# Tuning a minibinder against a Serratia response regulator

A tryptophan near the end of the target chain lends its broad indole ring to a site otherwise rich in leucine, proline and arginine. The target is a response regulator transcription factor from Serratia, possibly just one domain of it, and the binder is a helical protein of 77 residues. No experiments were involved: all structures and binding effects are computational predictions.

Target sequence: MLLPNHTATNTRDQEPTRPPLLPPQLSARLTPTERIIMQALLSGQELTAIAWKLHRDIRTISSHKQRAMARLALTSNAMLYALGALLGPPLPAEIAARRQLLAPRERLVLNALLNGHCVTDIAHQQRRSVKTVSYQKRQLMQKLGLKSEVGLFALEPQQARALMADWSGWSEPAIAG

Starting binder: MTQEERDDLILAMAERISRGYAAVLASVRRERIAAGLTPYFDDADLARAEREFPNGLKLFIRSLLAVKEVRDRRAAQ

In silico complex, binder last:
């Protein structure tokens, strides 16, 4: 439950507030259950953790996720993670610096993930098993100290922004001037 | 134009888009409530919102991205 940032009391000036991860214009498109699930996913929580917390079957949570993604026109998990990264706080600099610790193959997997490819796509592109690529993904995330793919996209905000721009089918930013 | 002036224009345009899209969604919500329905939408309501504000979802998301870029730039200064 998030505290509203609209009530005027004299103690509010001293409290840091986090911006909401799901703006009202997006949450209005979703049912209450879809909002809860989408907000958790955008903050980097996993489906299994969400299902456990809500005492619901994971297939039910996955169904709500898919419907919420459709209502937000998010056509891939990569777009979901990129949106979460862009709505959330920036990554601490020490975590971004850990990128130099990655082995060359781990860097290739990271770059492919940031370009919106899933593990299955990467496995085919690199002519490796899905299990091998999954292991490399776990290793790179462990080295970075990241627990979610939202964190991965936070390493490259400009790439996350580019992926979201491609989602819209429009490459020219009229808003950026 | 300075970077600061350009960024102010981006923020102003993003606010216009945000308010315009919120208004369309609010109009759809008011009609649902007047009809005795729940305040959250079915797929037909969302399609109607897109008809009333063409590309509204896309423009709103792009406005969020532009605002994020401005705020990240200012925080780095």
């Amino acid at each position: 439950m998030l505290l509203p940032n609209h009530t005027a009391t004299n103690t509010r000036d001293q409290e840091p507030t986090r911006p909401p991860l799901l703006p009202p214009q997006l949450s209005a498109r979703l049912t209450p259950t879809e909002r809860i699930i989408m907000q958790a996913l955008l903050s980097g929580q996993e489906l299994t953790a969400i299902a456990w917390k809500l005492h619901r079957d994971i297939r039910t949570i996955s169904s709500h996720k898919q419907r919420a993604m459709a209502r937000l026109a998010l056509t891939s998990n990569a777009m979901l993670y990129a949106l979460g990264a862009l709505l959330g706080p920036p990554l601490p600099a020490e975590i971004a610096a850990r990128r130099q610790l990655l082995a060359p193959r781990e860097r290739l997997v990271l770059n492919a993930l940031l370009n919106g490819h899933c593990v299955t796509d990467i496995a085919h592109q690199q002519r490796r098993s899905v299990k091998t690529v999954s292991y490399q993904k776990r290793q790179l995330m462990q080295k970075l100290g990241l627990k979610s793919e939202v964190g991965l996209f936070a390493l490259e905000p400009q790439q996350a922004r580019a992926l979201m721009a491609d989602w819209s089918g429009w490459s020219e930013p009229a808003i950026a001037g | 134009m300075t970077q600061e002036e350009r960024d102010d224009l981006i923020l102003a345009m993003a606010e216009r888009i945000s308010r315009g899209y919120a208004a369309v969604l609010a109009s759809v919500r008011r009609e649902r409530i007047a009809a005795g329905l729940t305040p959250y939408f079915d797929d037909a309501d969302l399609a109607r919102a897109e008809r009333e504000f063409p590309n509204g979802l896309k423009l709103f998301i792009r406005s969020l991205l532009a605002v994020k870029e401005v705020r990240d730039r200012r925080a780095a200064q």

At the outset, binder helix 1 lay against target Q25, helix 2 reached target R29, and helix 3 ran across target P23, L26, L86 and W167. Each mutant was built on the running best and compared with it.

## L to E at position 64

Binder L64, in helix 3, rested against target P23. The predicted affinity of the glutamate mutant came out far behind the starting design. The mutant could not be placed reliably on the target. Proline offers a carboxylate no partner, so the charge probably lost contact with water and gained nothing in return.

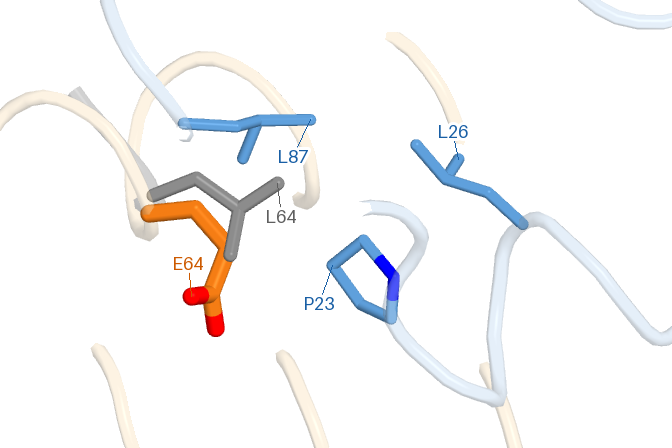
L to E at position 64, overlaid on the earlier pose near target P23, L26 and L87, with the old side chain gray, the new one orange and the target blue. The close-ups each come from a single predicted structure, whose polar contacts are dashed; some don't hold up in repeat predictions, and the text doesn't count them.

## L to F at position 46

Binder L46, in helix 2, leaned on target R29 and R71. With phenylalanine there, the running best was predicted to remain much the better binder. The ring touched the same arginines, and binder E69 gained a salt bridge to target R161, so the contacts do not explain the loss.

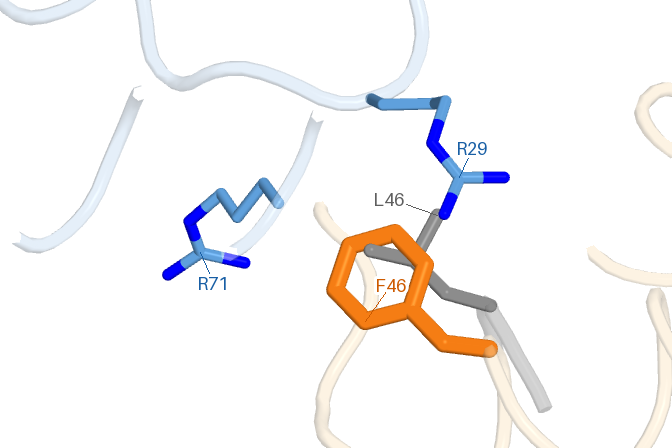
L to F at position 46, beside target R29 and R71.

## A to K at position 47

Binder A47, also in helix 2, had no lasting contact with the target. Lysine was predicted to make the design bind better, and this mutant became the running best. K47 found no steady partner either. An effect on the helix or on overall charge is possible, but the contacts supply no reason.

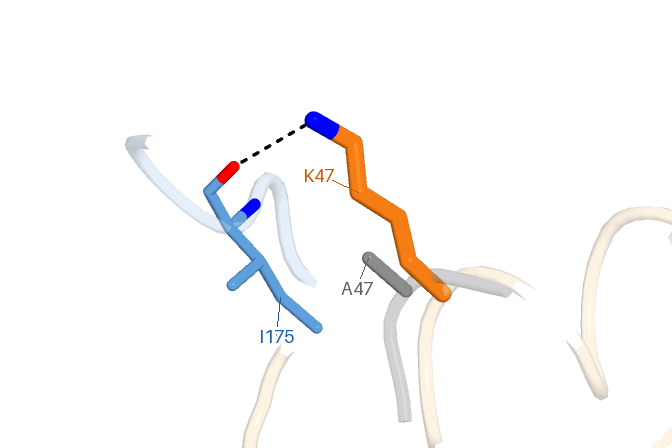
A to K at position 47, with target I175.

## Y to D at position 40, L to W at 46, K to S at 68

In the binder, loop residue Y40 touched target P32, L46 lay against target R29 and R71, and K68 hydrogen-bonded to the backbone of target G88. Together, the mutations increased predicted affinity, and all three were carried forward.

The binder settled into a shifted pose. D40 had no regular partner, W46 lay against target A28 and R29, and S68 hydrogen-bonded to target R161 through both backbone and side chain. Binder R71 took over the bond to G88, binder L57 reached target W167, and binder L65 met R161, while helix 1 lost some contact with target Q25. A small serine may have let helix 3 approach R161, though no single mutation can be credited.

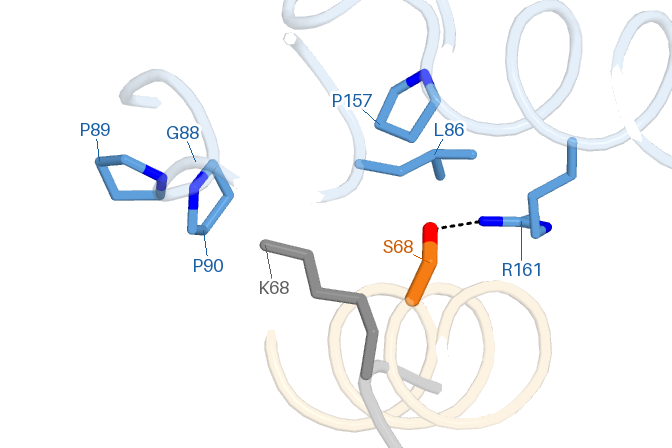
K to S at position 68, among target L86, G88, P157 and R161.

## S to L at position 18, W to M at 46, F to M at 60

Binder S18, in helix 1, hydrogen-bonded to target Q25. W46 covered target A28 and R29, and F60, in helix 3, sat against target P23, Q25 and L26. In predicted affinity, this mutant trailed the running best by a wide margin.

L18 kept the backbone bond to Q25 but could make none with its side chain. M46 lost A28, M60 lost P23, and the pose moved, breaking the backbone bond from binder S68 to target R161. Flexible methionines may have filled these surfaces less well than rings, although the three effects cannot be separated.

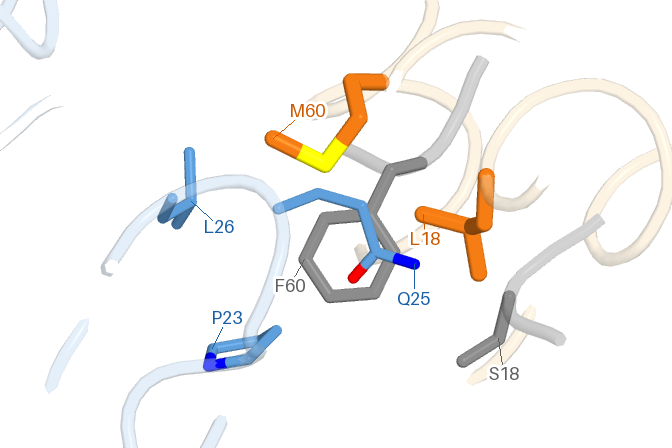
F to M at position 60 and S to L at 18, with target P23, Q25 and L26.

## R to L at position 19, F to Y at 60, I to V at 61

Binder R19 only grazed target Q25, F60 contacted target P23, Q25 and L26, and I61 rested on target W167. Set against this mutant, the running best was expected to bind far more strongly.

L19 had no steady contact, Y60 kept the same neighbors, and V61 touched target W167 and W170. A hydroxyl in a largely nonpolar patch or a smaller side chain at 61 could have been costly, but the contacts show no clear cause.

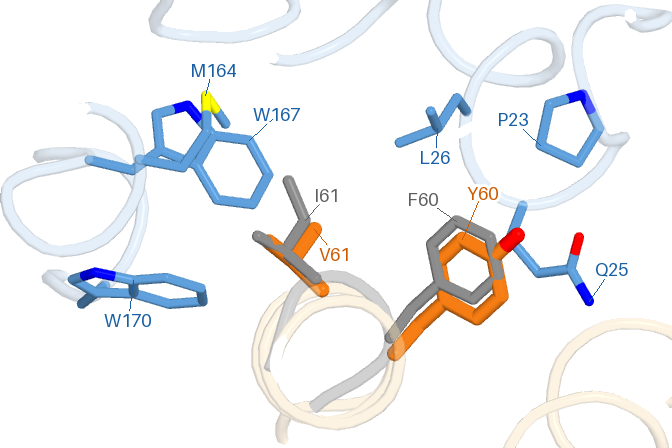
F to Y at position 60 and I to V at 61, near target P23, Q25, L26, W167 and W170.

## E to D at position 69

Binder E69, in helix 3, lay alongside target R161. Shortening it to aspartate made predicted binding much worse. D69 nevertheless formed a salt bridge with R161, and binder L25 regained target Q25, while binder D72 lost target P157. Aspartate favors helices less than glutamate does, which may have mattered. A new salt bridge alone was a poor guide to the outcome.

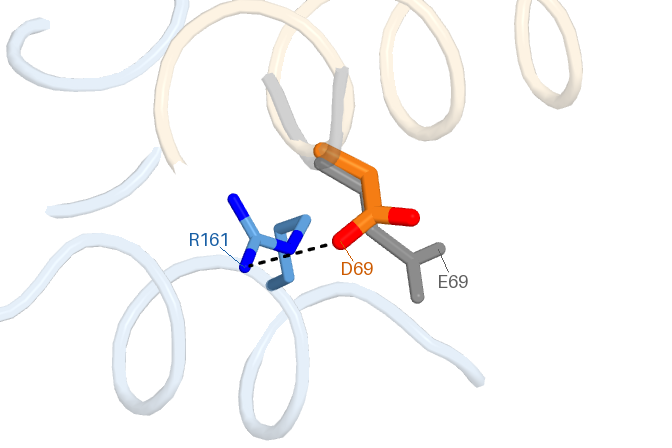
E to D at position 69, next to target R161.

## I to W at position 61

Binder I61 sat against target W167. The change to tryptophan decreased predicted affinity. The larger ring reached target L26, L74, L83 and M164 as well as W167, but binder R71 lost its bond to target G88. The extra bulk may have nudged helix 3 out of place, offsetting the wider hydrophobic contact.

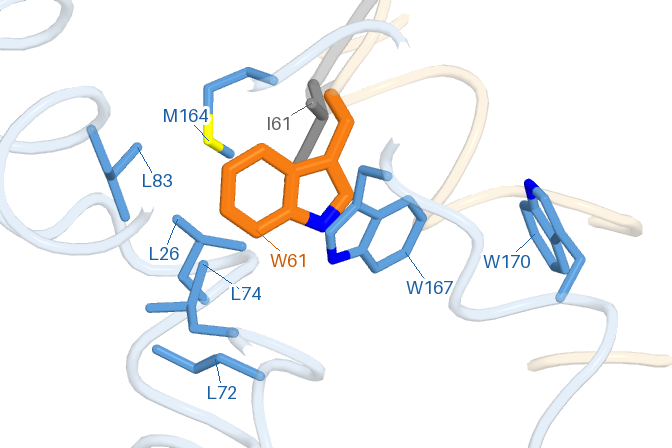
I to W at position 61, among target L26, L74, L83, M164 and W167.

## K to I at position 58

Binder K58, in helix 3, also lay against target W167. The isoleucine mutant's computed affinity fell far short of the running best, and its position on the target was uncertain. Lysine can lay its long chain over an indole while keeping its charge in water, an arrangement that a short, branched side chain probably could not reproduce.

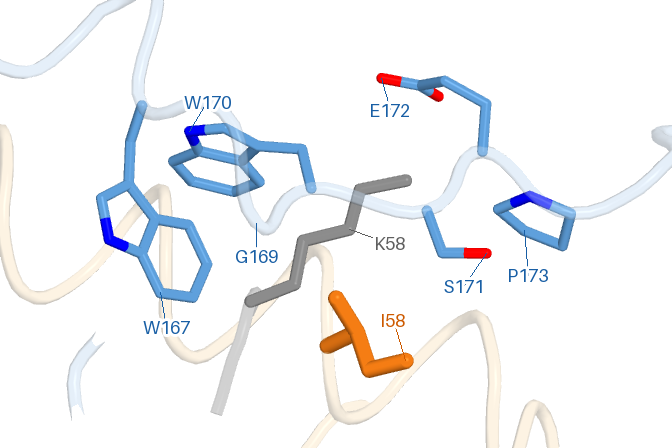
K to I at position 58, overlaid on the earlier pose near target W167, W170 and E172.

## R to L at position 71

Binder R71, late in helix 3, hydrogen-bonded to the backbone of target G88 and touched target P90. With leucine substituted, the running best was predicted to stay well ahead. L71 made no lasting contact, the pose shifted, and binder L57 lost target W167. Arginine's reach and hydrogen-bond donors probably tethered this end of the helix to the target loop.

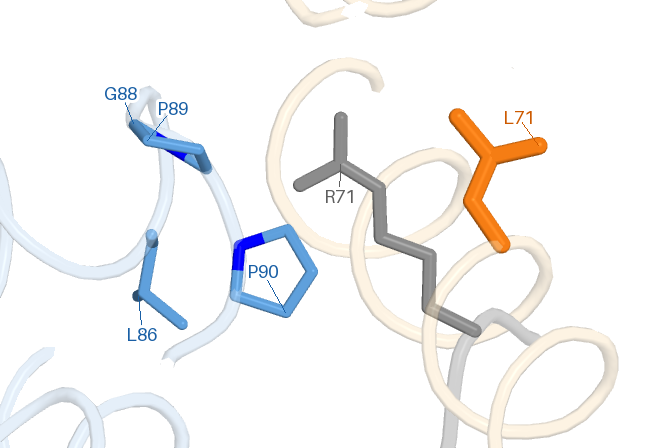
R to L at position 71, beside target L86, G88, P89 and P90.

## R to E at position 29, W to G at 46, K to Y at 58

The binder's own R29, in helix 1, had no steady target contact. W46 covered target A28 and R29, and K58 touched target W167. This combination was predicted to bind far worse, and it yielded no dependable complex. Glycine removes a whole side chain and tends to weaken helices, but the charge reversal or another replacement of K58 could also have been responsible.

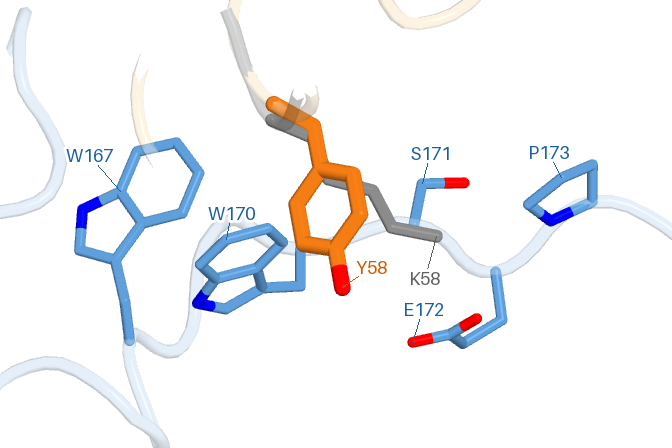
K to Y at position 58, overlaid on the earlier pose near target W167, W170 and E172.

## A to G at position 22, L to N at 57, L to M at 65

Binder A22 brushed target P24 and Q25. In helix 3, L57 contacted target R29 and W167, while L65 contacted target R161 and M164. The three mutations lowered modelled affinity.

In a shifted pose, G22 still grazed Q25, and M65 touched target L86, R161 and W167. N57 gave up both of the leucine's contacts for a hydrogen bond to the backbone of target S168. That bond may have been poor compensation for the lost packing, though the other mutations could have contributed.

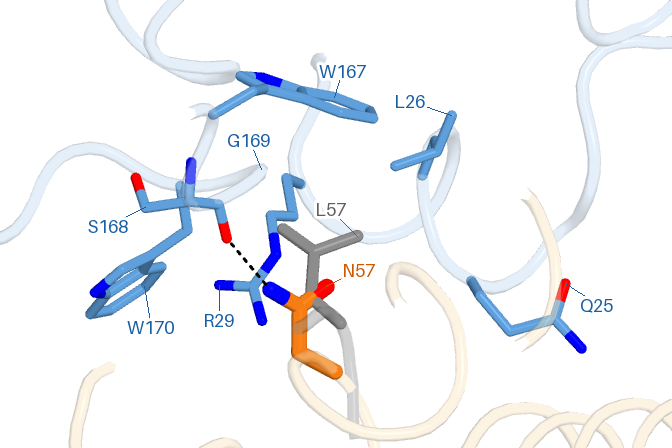
L to N at position 57, with target R29, W167 and S168.

## S to I at position 18, L to K at 64, D to K at 72

Binder S18 hydrogen-bonded to target Q25, and L64 by now rested on target L87. Binder D72 touched target P157 and formed a salt bridge with target R161. This mutant came out far behind in predicted affinity, with no trustworthy placement. Plausibly, K72 repelled R161, K64 put another charge into a nonpolar patch, and I18 gave up a hydrogen bond, but their shares of the loss are unknown.

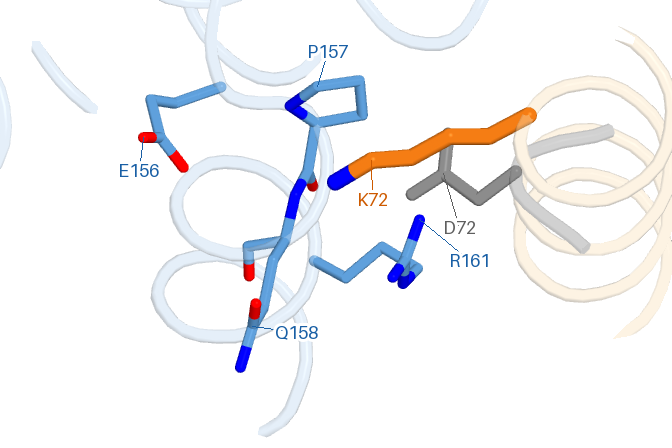
D to K at position 72, overlaid on the earlier pose near target P157 and R161.

## F to I at position 60, R to N at 62, L to W at 65, E to D at 69

All four positions were in binder helix 3. F60 touched target P23, Q25 and L26, R62 had no steady partner, L65 touched target R161 and M164, and E69 touched R161. The running best was expected to outperform this mutant by far.

No reliable binding arrangement emerged. Aspartate at 69 had already been costly alone, so the result says little about the other three mutations.

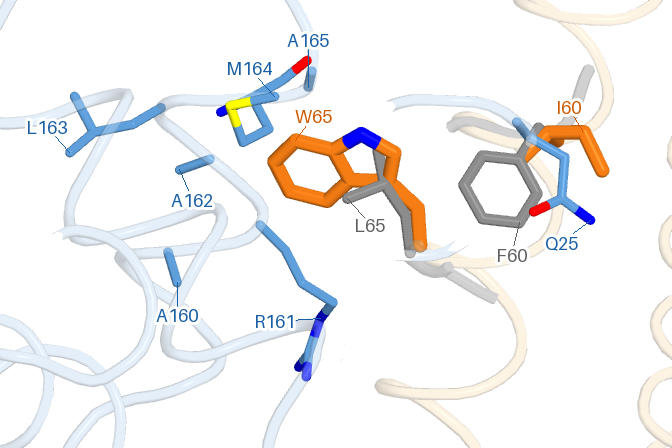
L to W at position 65 and F to I at 60, overlaid on the earlier pose near target Q25, R161, M164 and A165.

## M to E at position 13, S to Q at 18, L to Y at 57, D to E at 72

Binder M13, in helix 1, had no lasting target contact, and S18 hydrogen-bonded to target Q25. L57 lay against target R29 and W167, and D72 touched target P157 and paired with target R161. The mutant was predicted to bind better and became the running best with all four mutations.

Y57 kept R29 and W167, added target L26 and L72, and hydrogen-bonded to the L72 backbone. E13 had no steady partner, Q18 kept only the backbone bond to Q25, and E72 preserved the salt bridge. Binder L25 also regained Q25, and binder L65 reached target A165. Tyrosine offers both a ring for packing and a hydroxyl for bonding, making it an appealing explanation, but it was not tested alone.

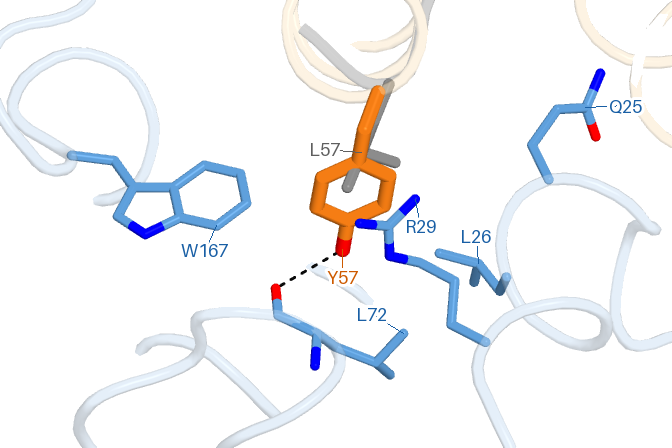
L to Y at position 57, among target L26, R29, L72 and W167.

## Y to D at position 21, L to Y at 25, W to M at 46, L to V at 59

Binder Y21 lay against target Q25 and hydrogen-bonded to target R29. L25 touched target Q25 and A28, W46 covered A28 and R29, and L59 had no regular target contact. These mutations sharply decreased predicted affinity.

D21 bonded to Q25 instead of R29, Y25 added target P24, and M46 kept the same neighbors. V59 remained without a partner. Binder E50 gained a salt bridge with R29, while binder Q18 lost its bond to Q25. Removing the rings at 21 and 46 may have loosened the fit around R29, though neither change was isolated.

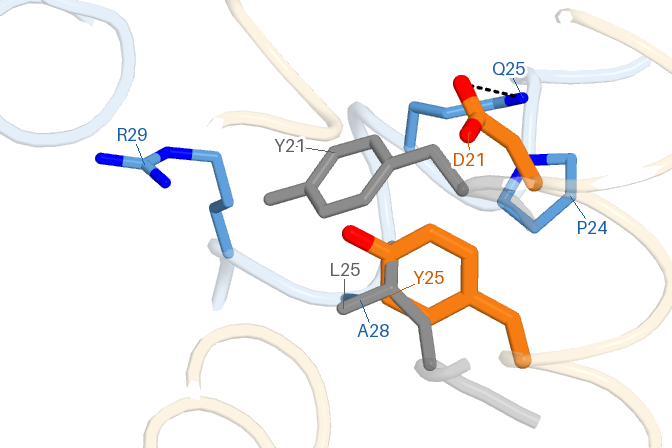
L to Y at position 25 and Y to D at 21, with target P24, Q25, A28 and R29.

## Y to F at position 57, R to V at 62, E to P at 69

Binder Y57 contacted target L26, R29, L72 and W167 and bonded to the L72 backbone. R62 skimmed target A165, and E69 lay against target R161. The mutant's predicted affinity came out well below that of the running best.

F57 lost all contact with L72, V62 had no steady partner, and P69 still touched R161. Binder Y21 lost its bond to R29, although binder R71 and A75 gained contacts with target L86 and P90, respectively. The missing hydroxyl may have mattered, but proline could equally have distorted helix 3.

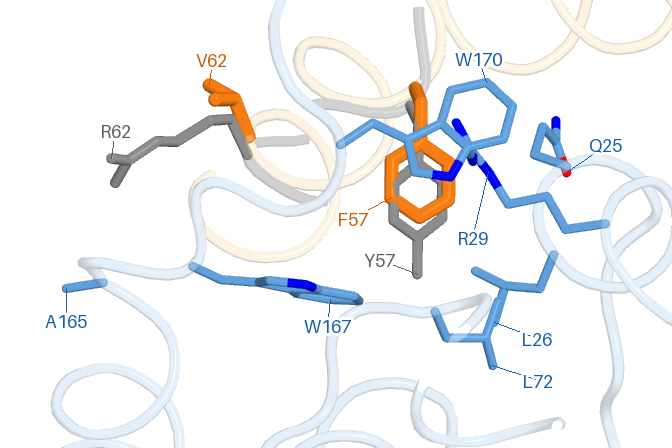
Y to F at position 57 and R to V at 62, near target L26, R29, L72, A165 and W167.

## The final design and what the predictions favor

The best design overall carried E13, Q18, D40, W46, K47, Y57, S68 and E72 as its mutations. It was predicted to bind far better than the starting design, with a confidently modelled interface.

Final binder: MTQEERDDLILAEAERIQRGYAAVLASVRRERIAAGLTPDFDDADWKRAEREFPNGYKLFIRSLLAVSEVRERRAAQ

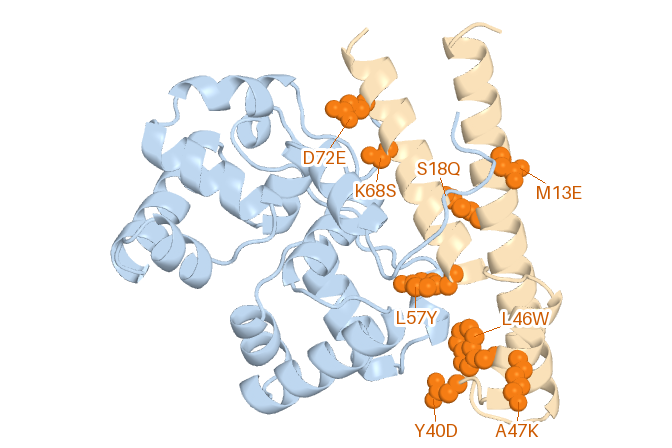
The final complex, with the target pale blue, the binder pale orange and the side chains that differ from the start as orange spheres.

The predictions favor a binder whose third helix carries most of the interface. Its nonpolar center had F60 against target P23 and L26, a moderately sized I61 against target W167, L64 against target L87, and L65 against target M164 and A165. Tyrosine at 57 spanned target L26, R29, L72 and W167 and added a bond to the target backbone.

Around target R161, the favored binder residues were a small polar S68 and glutamates at 69 and 72. From the other helices, Q18, Y21 and L25 met target Q25, while Y21 and W46 met target R29. Most of these preferences rest on combined mutations. Single mutations supported K47, for unclear reasons, and argued for keeping K58 and R71, although neither was among the main contacts of the final model.

The predictions argue against a charge at binder position 64, tryptophan at 61, aspartate at 69, phenylalanine at 46, and aliphatic replacements for K58 or R71. Less directly, they discourage a positive charge facing target R161 and the loss of the rings at binder positions 21, 46 and 60.